The target is a PKD domain-containing protein from Bacteria; the sequence may be one domain of it.

Target sequence: MPGKVEILAIPRKGMGPMDVQFEAIVTELQGTIRFRWHFGDGEESCDKVPPPHLYQAGQYSVVLEAVDVSGRRYTASIGIDAASPG

Starting binder, a 93-residue minibinder: DEEERALDELLFDEFVASIPPEYAEAREAFERDLREYGRRNAAYRRLFRIFARIYLRNMERIRSPRDREAYLRGMVENYREKVAELAERLRRR

This is the structural model for those sequences.
């Protein structure tokens, strides 16, 4: 099977301010994998499972990059919608 | 391990207790899924831990009854979506 990376984000939608738990889900990737998260608010992380990330009200595009031991790159993205109250 | 499972059970009890009576069907569905899947399968247990932890964390910031109601409705939809996504991934393995 080909390797891939996916984003688990809980929740994806809600009301801001909102904590979101992210996790990188890897399938059929070999060796140690390097991760980089771009949370869409200017913050970044290199963790496979970052700490809960607090979003203010807004809409964000989250990008996850992963690089395997052979240097092959994988990406995934997901939208986060933290609606304004009222 | 045994200590981690004990901590998960405390978290799950707190989460279930936090669901208001007007959402009894959602509470019952979660308790049933915990019994049938979350306590029997490590991947499901991990997902339920994430949901419980994040829900409780976010609810601490929400004081308005109206805003709590809106958030809980979104949480129910999100929970069901994530359970379905995990089930699909497990079928493919």
């Amino acid at each position: 099977m080909p390797g891939k990376v996916e984003i688990l984000a809980i929740p994806r939608k809600g009301m801001g301010p909102m904590d979101v738990q992210f996790e990188a889900i890897v399938t059929e990737l070999q060796g140690t994998i390097r991760f980089r998260w771009h949370f869409g608010d200017g913050e970044e992380s290199c963790d496979k499972v970052p700490p809960p990330h607090l979003y203010q009200a807004g809409q964000y595009s989250v990008v996850l990059e992963a690089v395997d031991v052979s240097g092959r790159r994988y990406t995934a993205s997901i939208g986060i919608d933290a609606a304004s109250p009222g | 391990d045994e200590e981690e499972r004990a901590l998960d059970e405390l978290l799950f009890d707190e989460f279930v207790a936090s669901i208001p009576p007007e959402y009894a069907e959602a509470r019952e569905a979660f308790e049933r899924d915990l019994r049938e899947y979350g306590r029997r399968n490590a991947a499901y247990r991990r997902l339920f831990r994430i949901f419980a932890r994040i829900y409780l964390r976010n609810m601490e910031r929400i004081r308005s009854p109206r805003d709590r109601e809106a958030y809980l409705r979104g949480m129910v939809e999100n929970y069901r979506e994530k359970v379905a996504e995990l089930a699909e991934r497990l079928r493919r393995r």

The structures and binding effects described here were all computed by prediction; none was measured.

## Trial 1: R46→D / N78→E

The first candidate changed two binder residues. R46, on helix 3, formed a salt bridge with the target's E23. N78, on helix 4, packed against the target's P11. The paired substitutions put an acid at each position.

Predicted affinity was essentially unchanged, so the starting design remained the parent sequence. D46 had no steady contact with the target, while E78 packed on P11 and R12 and hydrogen-bonded to the backbone of R12. The binder's M75 also came to rest on P11. The new contacts around R12 may have offset the lost salt bridge.

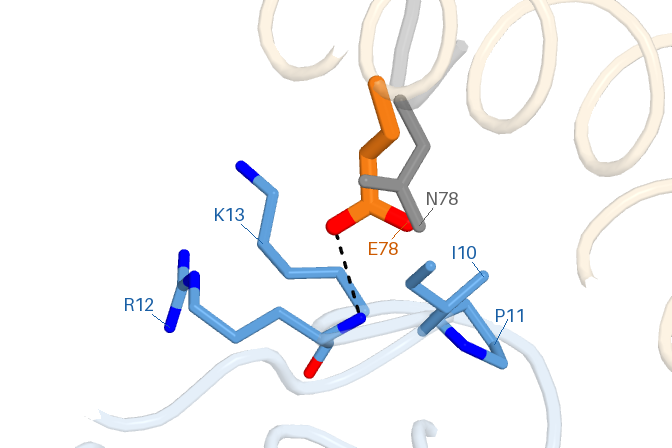
Close-up of N78→E, with the old binder side chain in gray, the new one in orange, and target residues I10, P11, R12 and K13 in blue. In every panel, a dashed line is a polar contact in that particular model; the text follows the consensus of the predictions, so the two can differ.

## Trial 2: Y71→F / N78→D

Both substitutions were on helix 4. Y71 only grazed the target's P11, and N78 packed on the same proline. Phenylalanine removed tyrosine's hydroxyl; aspartate was a shorter acid than the glutamate tried before.

The model predicted stronger binding, and both substitutions were carried forward. F71 now packed on P11, as did the neighboring M75, and I54 on helix 3 gained contact with the target's V20. D78 made only light contact with A9, I10, P11 and R12. A less polar ring may have suited P11 better, but the two changes came together and the credit cannot be divided.

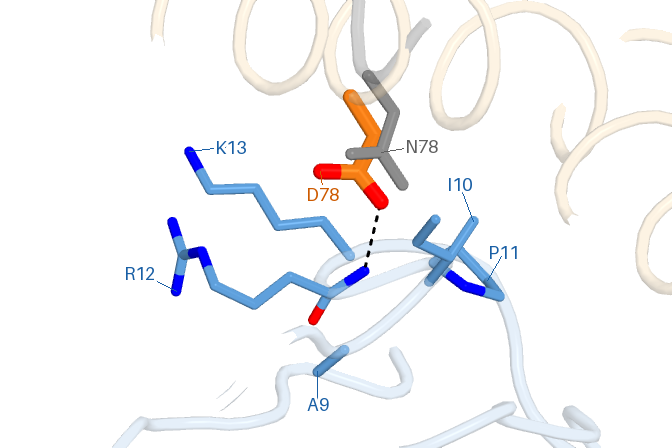
Close-up of N78→D on the binder, with target residues A9, I10, P11, R12 and K13.

## Trial 3: R61→F / E81→Q

In the new parent sequence, R61 on helix 3 packed on the target's P17 and formed a salt bridge with its D19. E81, on helix 4, lightly touched R12. This candidate replaced both charged residues, one with an aromatic ring and one with a neutral amide.

It was predicted to bind far more weakly, and the parent sequence stayed. F61 packed on D19 but could not replace the salt bridge, Q81 had no steady contact, and the binder's K82 lost its packing on I10. Losing positive charge beside D19 is a likely contributor, though E81→Q may also have mattered.

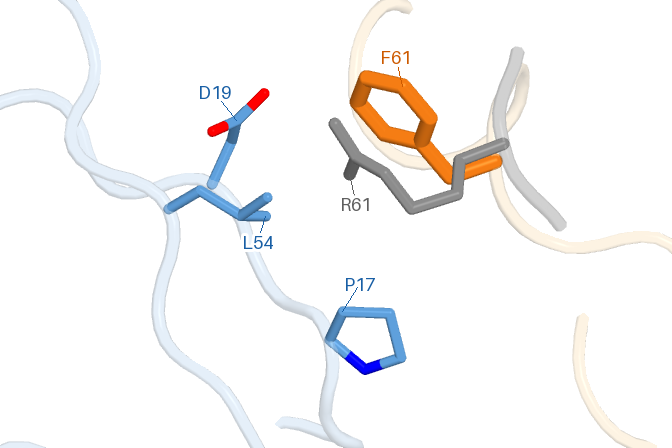
Close-up of R61→F on the binder, with target residues P17, D19 and L54.

## Trial 4: R61→H / D78→L

R61 was tested again, this time as histidine, a smaller side chain that can still hydrogen-bond. Its partner substitution turned D78, which lay lightly against A9, I10, P11 and R12, into a greasy leucine.

Predicted affinity was lower, and neither substitution was kept. H61 packed on P17 and L54 and hydrogen-bonded to D19, while L78 packed on I10 and P11. Elsewhere, the binder's I54 lost P11, K82 lost I10, and R89 lost its salt bridge with the target's E6. The local gains probably did not repay those losses.

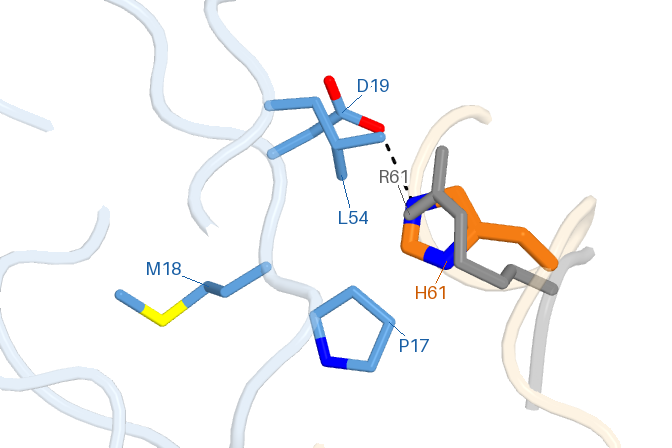
Close-up of R61→H on the binder, with target residues P17, M18, D19 and L54.

## Trial 5: I54→L / R57→H

These two residues sit close together on helix 3. I54 packed on the target's I10, P11, D19, V20, Q21 and P52. R57 packed on D19 and P52 and formed a salt bridge with D19. The substitutions reshaped one apolar side chain and shortened the other, basic one.

By the model, this candidate was much less likely to bind, so the parent sequence stood. The new side chains could not be placed reliably, so no replacement contacts can be described. Histidine's weaker positive charge may have served D19 poorly, but the leucine could equally be at fault.

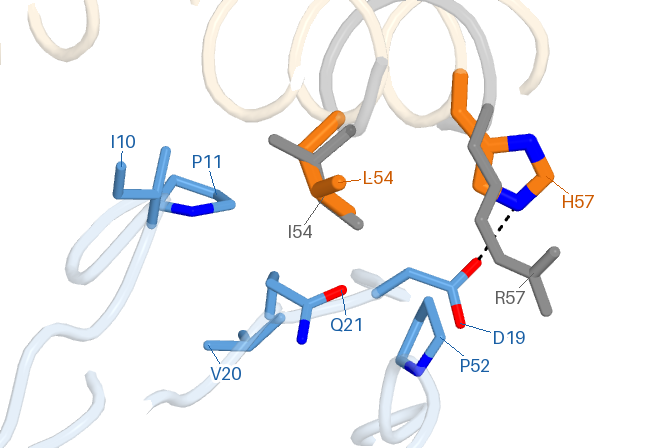
Close-up of I54→L / R57→H on the binder, with target residues I10, P11, D19, V20, Q21 and P52.

## Trial 6: N58→D / M75→L

N58, on helix 3, packed on the target's D19 and hydrogen-bonded to its backbone. M75, on helix 4, packed on P11. The candidate made N58 acidic and exchanged M75 for a branched apolar residue.

The substitutions were predicted to diminish binding severely and were dropped. The predicted pose was too uncertain to read contacts from. A negative charge next to D19 would be expected to repel it, which may explain part of the loss.

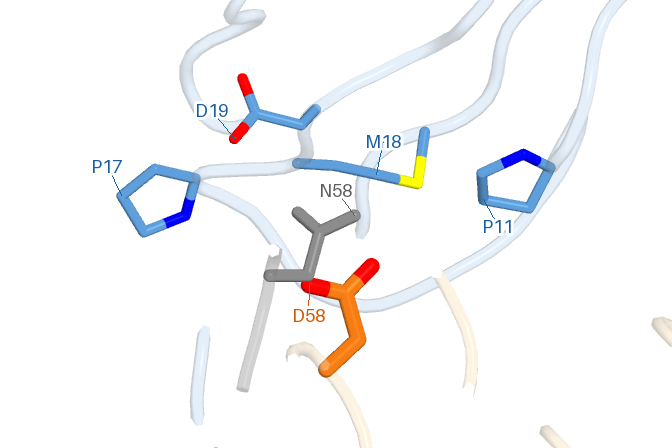
Close-up of N58→D on the binder, with target residues P11, P17, M18 and D19.

## Trial 7: R61→A / E81→Q

Here R61, still packed on P17 and paired with D19, was cut back to alanine. E81→Q returned as its partner.

Predicted binding was far weaker, leaving the parent sequence in place. A61 reached nothing steadily, Q81 still grazed R12, and the binder's I50 lost its packing on I10. Alanine has neither the charge nor the length of arginine, a plausible reason for the drop, although the shared E81→Q again prevents a clean reading.

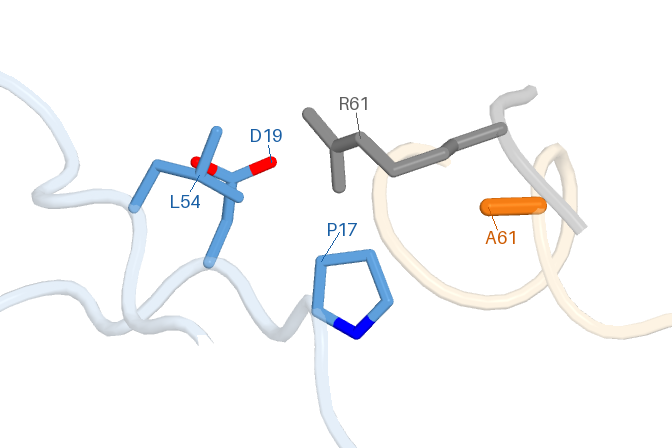
Close-up of R61→A on the binder, with target residues P17, D19 and L54.

## Trial 8: A26→V / V76→A

Neither A26 on helix 2 nor V76 on helix 4 had steady contact with the target. The substitutions added a little bulk at one site and removed a little at the other.

The model saw no meaningful change in affinity, and the parent sequence was retained. V26 and A76 stayed clear of the target. M75 gained contact with I10, while R89 lost its salt bridge with E6. Small apolar exchanges away from the interface would be expected to have little direct effect.

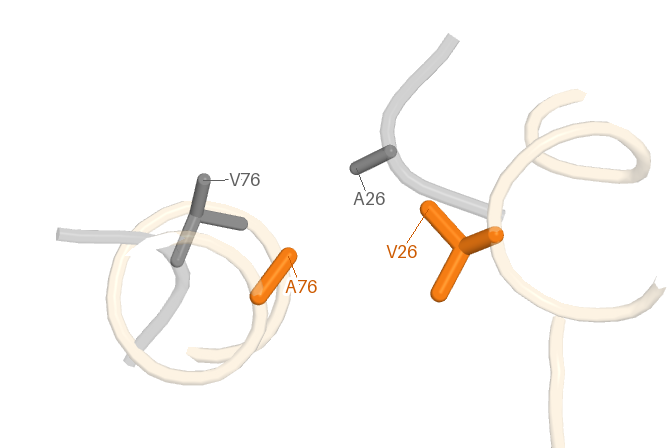
Close-up of A26→V / V76→A on the binder, where no target residue is close enough to be drawn.

## Trial 9: R46→Y / M75→L

R46 formed its salt bridge with the target's E23, and M75 packed on P11. Tyrosine replaced the first and leucine the second.

This candidate was predicted to bind much less well, and both substitutions were discarded. Neither new side chain had a dependable position. Tyrosine cannot supply arginine's positive charge to E23, but R46→D had also removed that charge without a predicted penalty in its pair, so this alone is a poor explanation.

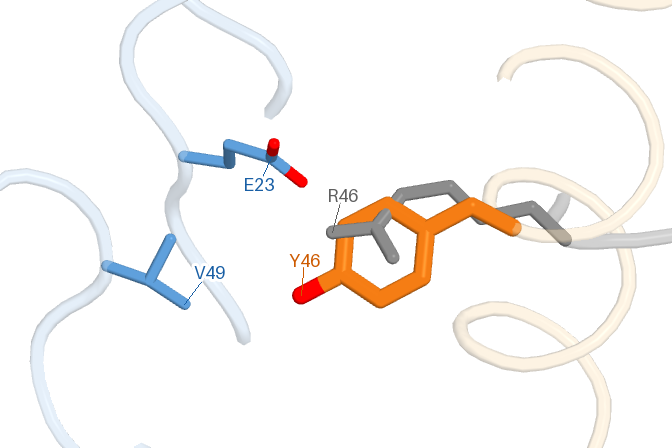
Close-up of R46→Y on the binder, with target residues E23 and V49.

## Trial 10: D67→L / G74→E

Both positions are on helix 4. D67 packed on the target's M15; G74 made no steady contact. Leucine offered M15 an apolar partner, and glutamate placed an acid where there had been no side chain.

Predicted affinity decreased, so the parent sequence carried on. Yet L67 kept its contact with M15, and E74 packed on K13. The contacts do not explain the result.

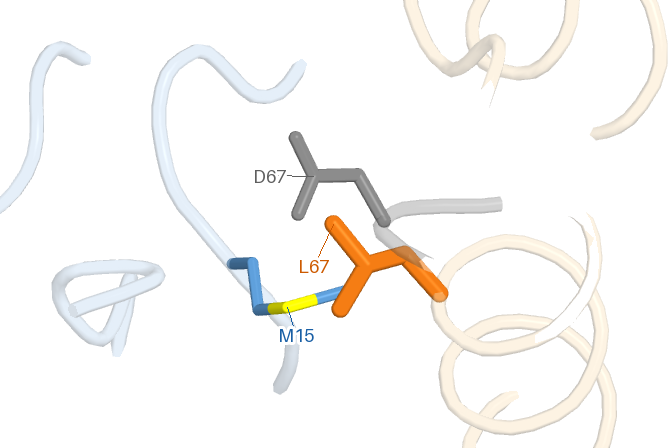
Close-up of D67→L on the binder, with target residue M15.

## Trial 11: I54→M / F71→V

I54 packed across I10, P11, D19, V20, Q21 and P52, and F71 packed on P11. Methionine brought a longer, more flexible side chain to helix 3, and valine a smaller one to helix 4.

The pair was predicted to boost binding, and both substitutions entered the parent sequence. M54 kept its neighbors except P11, and V71 packed on M15 instead of P11. The binder's N58 gained M18, and D67 gained a hydrogen bond to the backbone of G86, while M75 lost P11. Methionine's flexibility may have helped it fit this mixed surface, but the effects of the two changes were not separated.

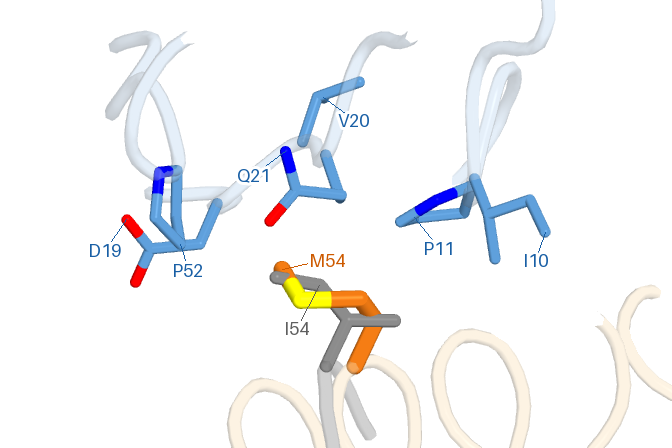
Close-up of I54→M on the binder, with target residues I10, P11, D19, V20, Q21 and P52.

## Trial 12: L34→Y / L86→Q

L34, on helix 2, and L86, on helix 4, had no steady contact with the target. The candidate made both positions more polar, and position 34 bulkier as well.

Predicted binding fell sharply, and the parent sequence was unchanged. The new residues still did not touch the target, but R89 lost its packing on I25, and R92 no longer sat near the like-charged K4. The leucines may have supported the binder's own fold, which polar replacements could disturb.

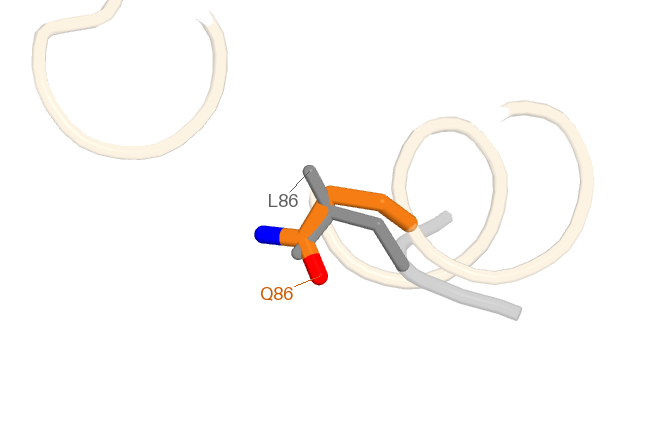
Close-up of L86→Q on the binder, where no target residue is close enough to be drawn.

## Trial 13: M54→Q / K82→R

M54 now packed on I10, D19, V20, Q21 and P52, while K82, on helix 4, packed on L8 and I10. Glutamine made the first position polar; arginine kept the charge of the second.

The model predicted weaker binding, and neither change was adopted. Q54 held I10 and Q21 and hydrogen-bonded to the backbone of D19, but lost its other packing. R82 moved to R12, a residue of like charge, and R57 lost P52. Reduced apolar contact at position 54 is one plausible cause, and repulsion at R12 another.

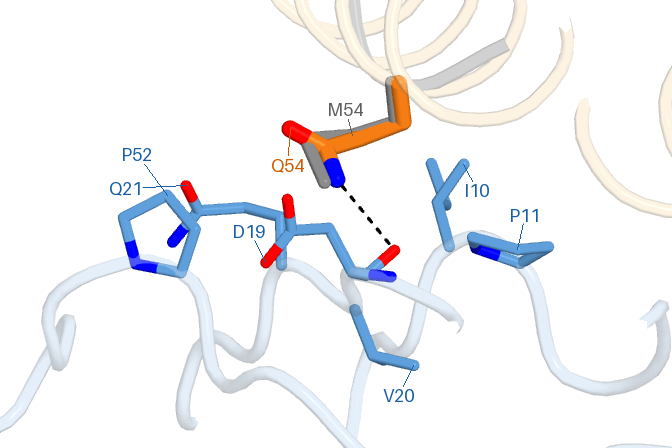
Close-up of M54→Q on the binder, with target residues I10, P11, D19, V20, Q21 and P52.

## Trial 14: L47→W / D78→Y

L47, on helix 3, brushed L8 and I10, and D78 lightly touched I10, P11 and R12. Both became large aromatic residues.

A steep loss of affinity was predicted, and the parent sequence remained. W47 packed on I10, and Y78 grazed A9 and I10. Meanwhile M54 lost V20, K82 lost L8, and R89 lost I25. The added bulk may have pushed neighboring contacts out of place.

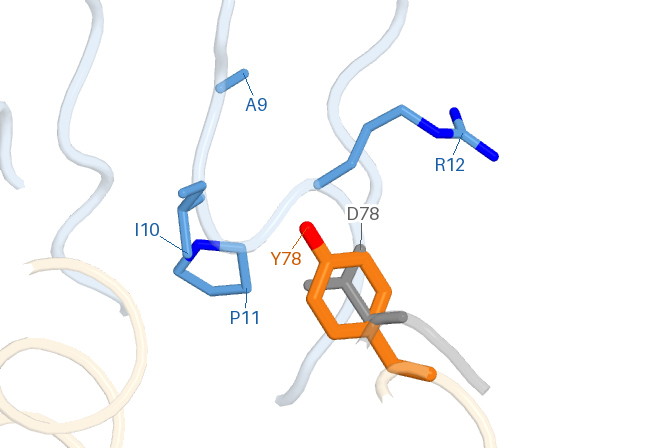
Close-up of D78→Y on the binder, with target residues A9, I10, P11 and R12.

## Trial 15: L47→H / R61→E

L47 still brushed L8 and I10, and R61 held its salt bridge with D19. Histidine made position 47 more polar, and glutamate reversed the charge at 61.

This candidate was far less likely to bind, by the model, and was set aside. No trustworthy placement emerged for either side chain. Glutamate would be expected to repel D19 where arginine had attracted it, though L47→H may have contributed.

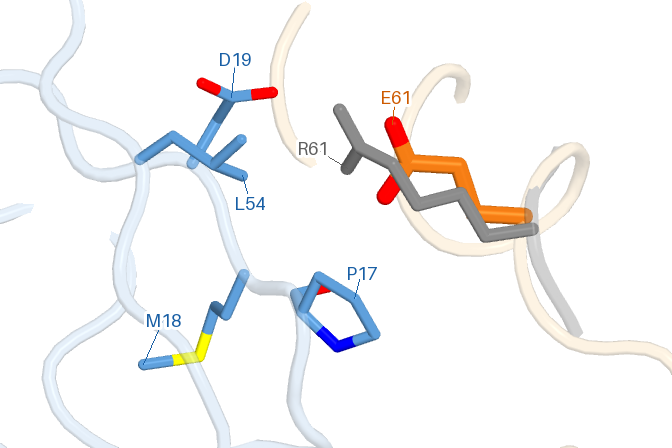
Close-up of R61→E on the binder, laid onto the earlier design's pose, with target residues P17, M18, D19 and L54.

## Trial 16: M54→I / K82→Y

M54 packed on I10, D19, V20, Q21 and P52, and K82 on L8 and I10. The candidate restored the original isoleucine at 54 and put an aromatic residue at 82.

Predicted affinity was much lower, and the parent sequence held. Even so, I54 regained P11, and Y82 packed on L8, A9, I10 and R12 with a hydrogen bond to the backbone of A9. R61 gained P17, and E85 formed a salt bridge with R12. Against this, D67 lost its hydrogen bond to G86 and R89 its packing on I25. Those losses may matter, but the contacts do not clearly account for so large a drop.

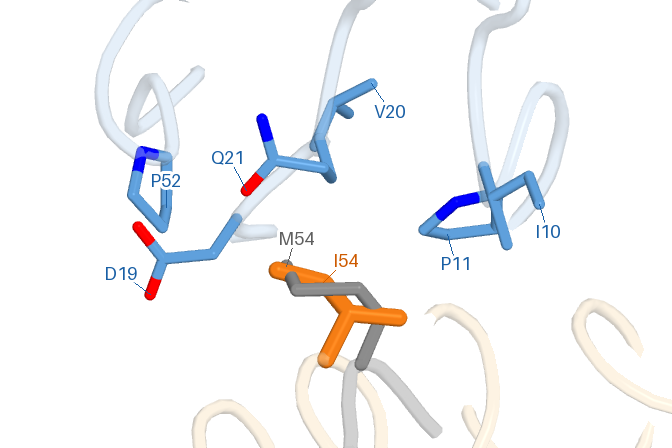
Close-up of M54→I on the binder, with target residues I10, P11, D19, V20, Q21 and P52.

## The final design

The best candidate was the parent sequence from Trial 11, carrying I54→M, Y71→V and N78→D relative to the start. Its predicted binding was far stronger than the starting design's.

Final sequence: DEEERALDELLFDEFVASIPPEYAEAREAFERDLREYGRRNAAYRRLFRIFARMYLRNMERIRSPRDREAVLRGMVEDYREKVAELAERLRRR

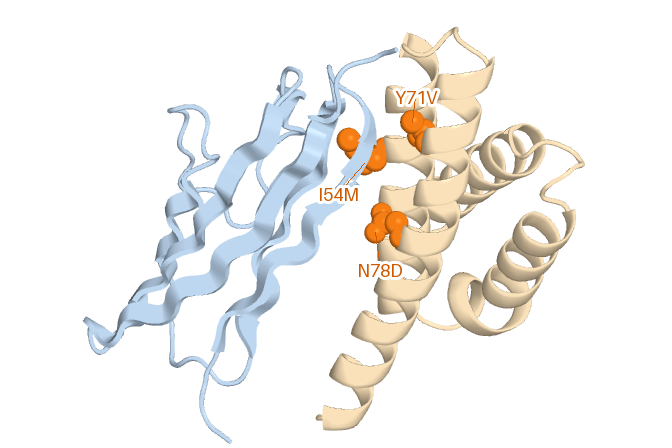
The whole final complex, with the target in pale blue, the binder in pale orange, and the side chains that differ from the start as orange spheres.

## What this target wants from a binder

The predictions favor a basic patch on helix 3 facing the target's D19. R57 and R61 both pair with it, and every replacement tried at R61 (phenylalanine, histidine, alanine and glutamate) was predicted to weaken binding, though always alongside another change. N58 is best left neutral; its acidic version fared badly, also in a pair.

Position 54 sits over I10, V20 and P52 and favors a flexible apolar side chain. Methionine was in the best design, while candidates with leucine, glutamine or a return to isoleucine did worse, each with a partner that may share the blame. At 82, lysine is the safer choice over arginine or tyrosine.

On helix 4, position 71 accepted smaller, less polar residues, and a small acid at 78 suited the surface near R12 better than leucine or tyrosine appeared to. R46 is less clear: its salt bridge with E23 looks useful, yet losing it was not always costly.

The main things to avoid are acids facing D19, added bulk at 47, and polar swaps at leucines that do not touch the target. New contacts alone are no guarantee: several candidates gained them and were still predicted to bind less well.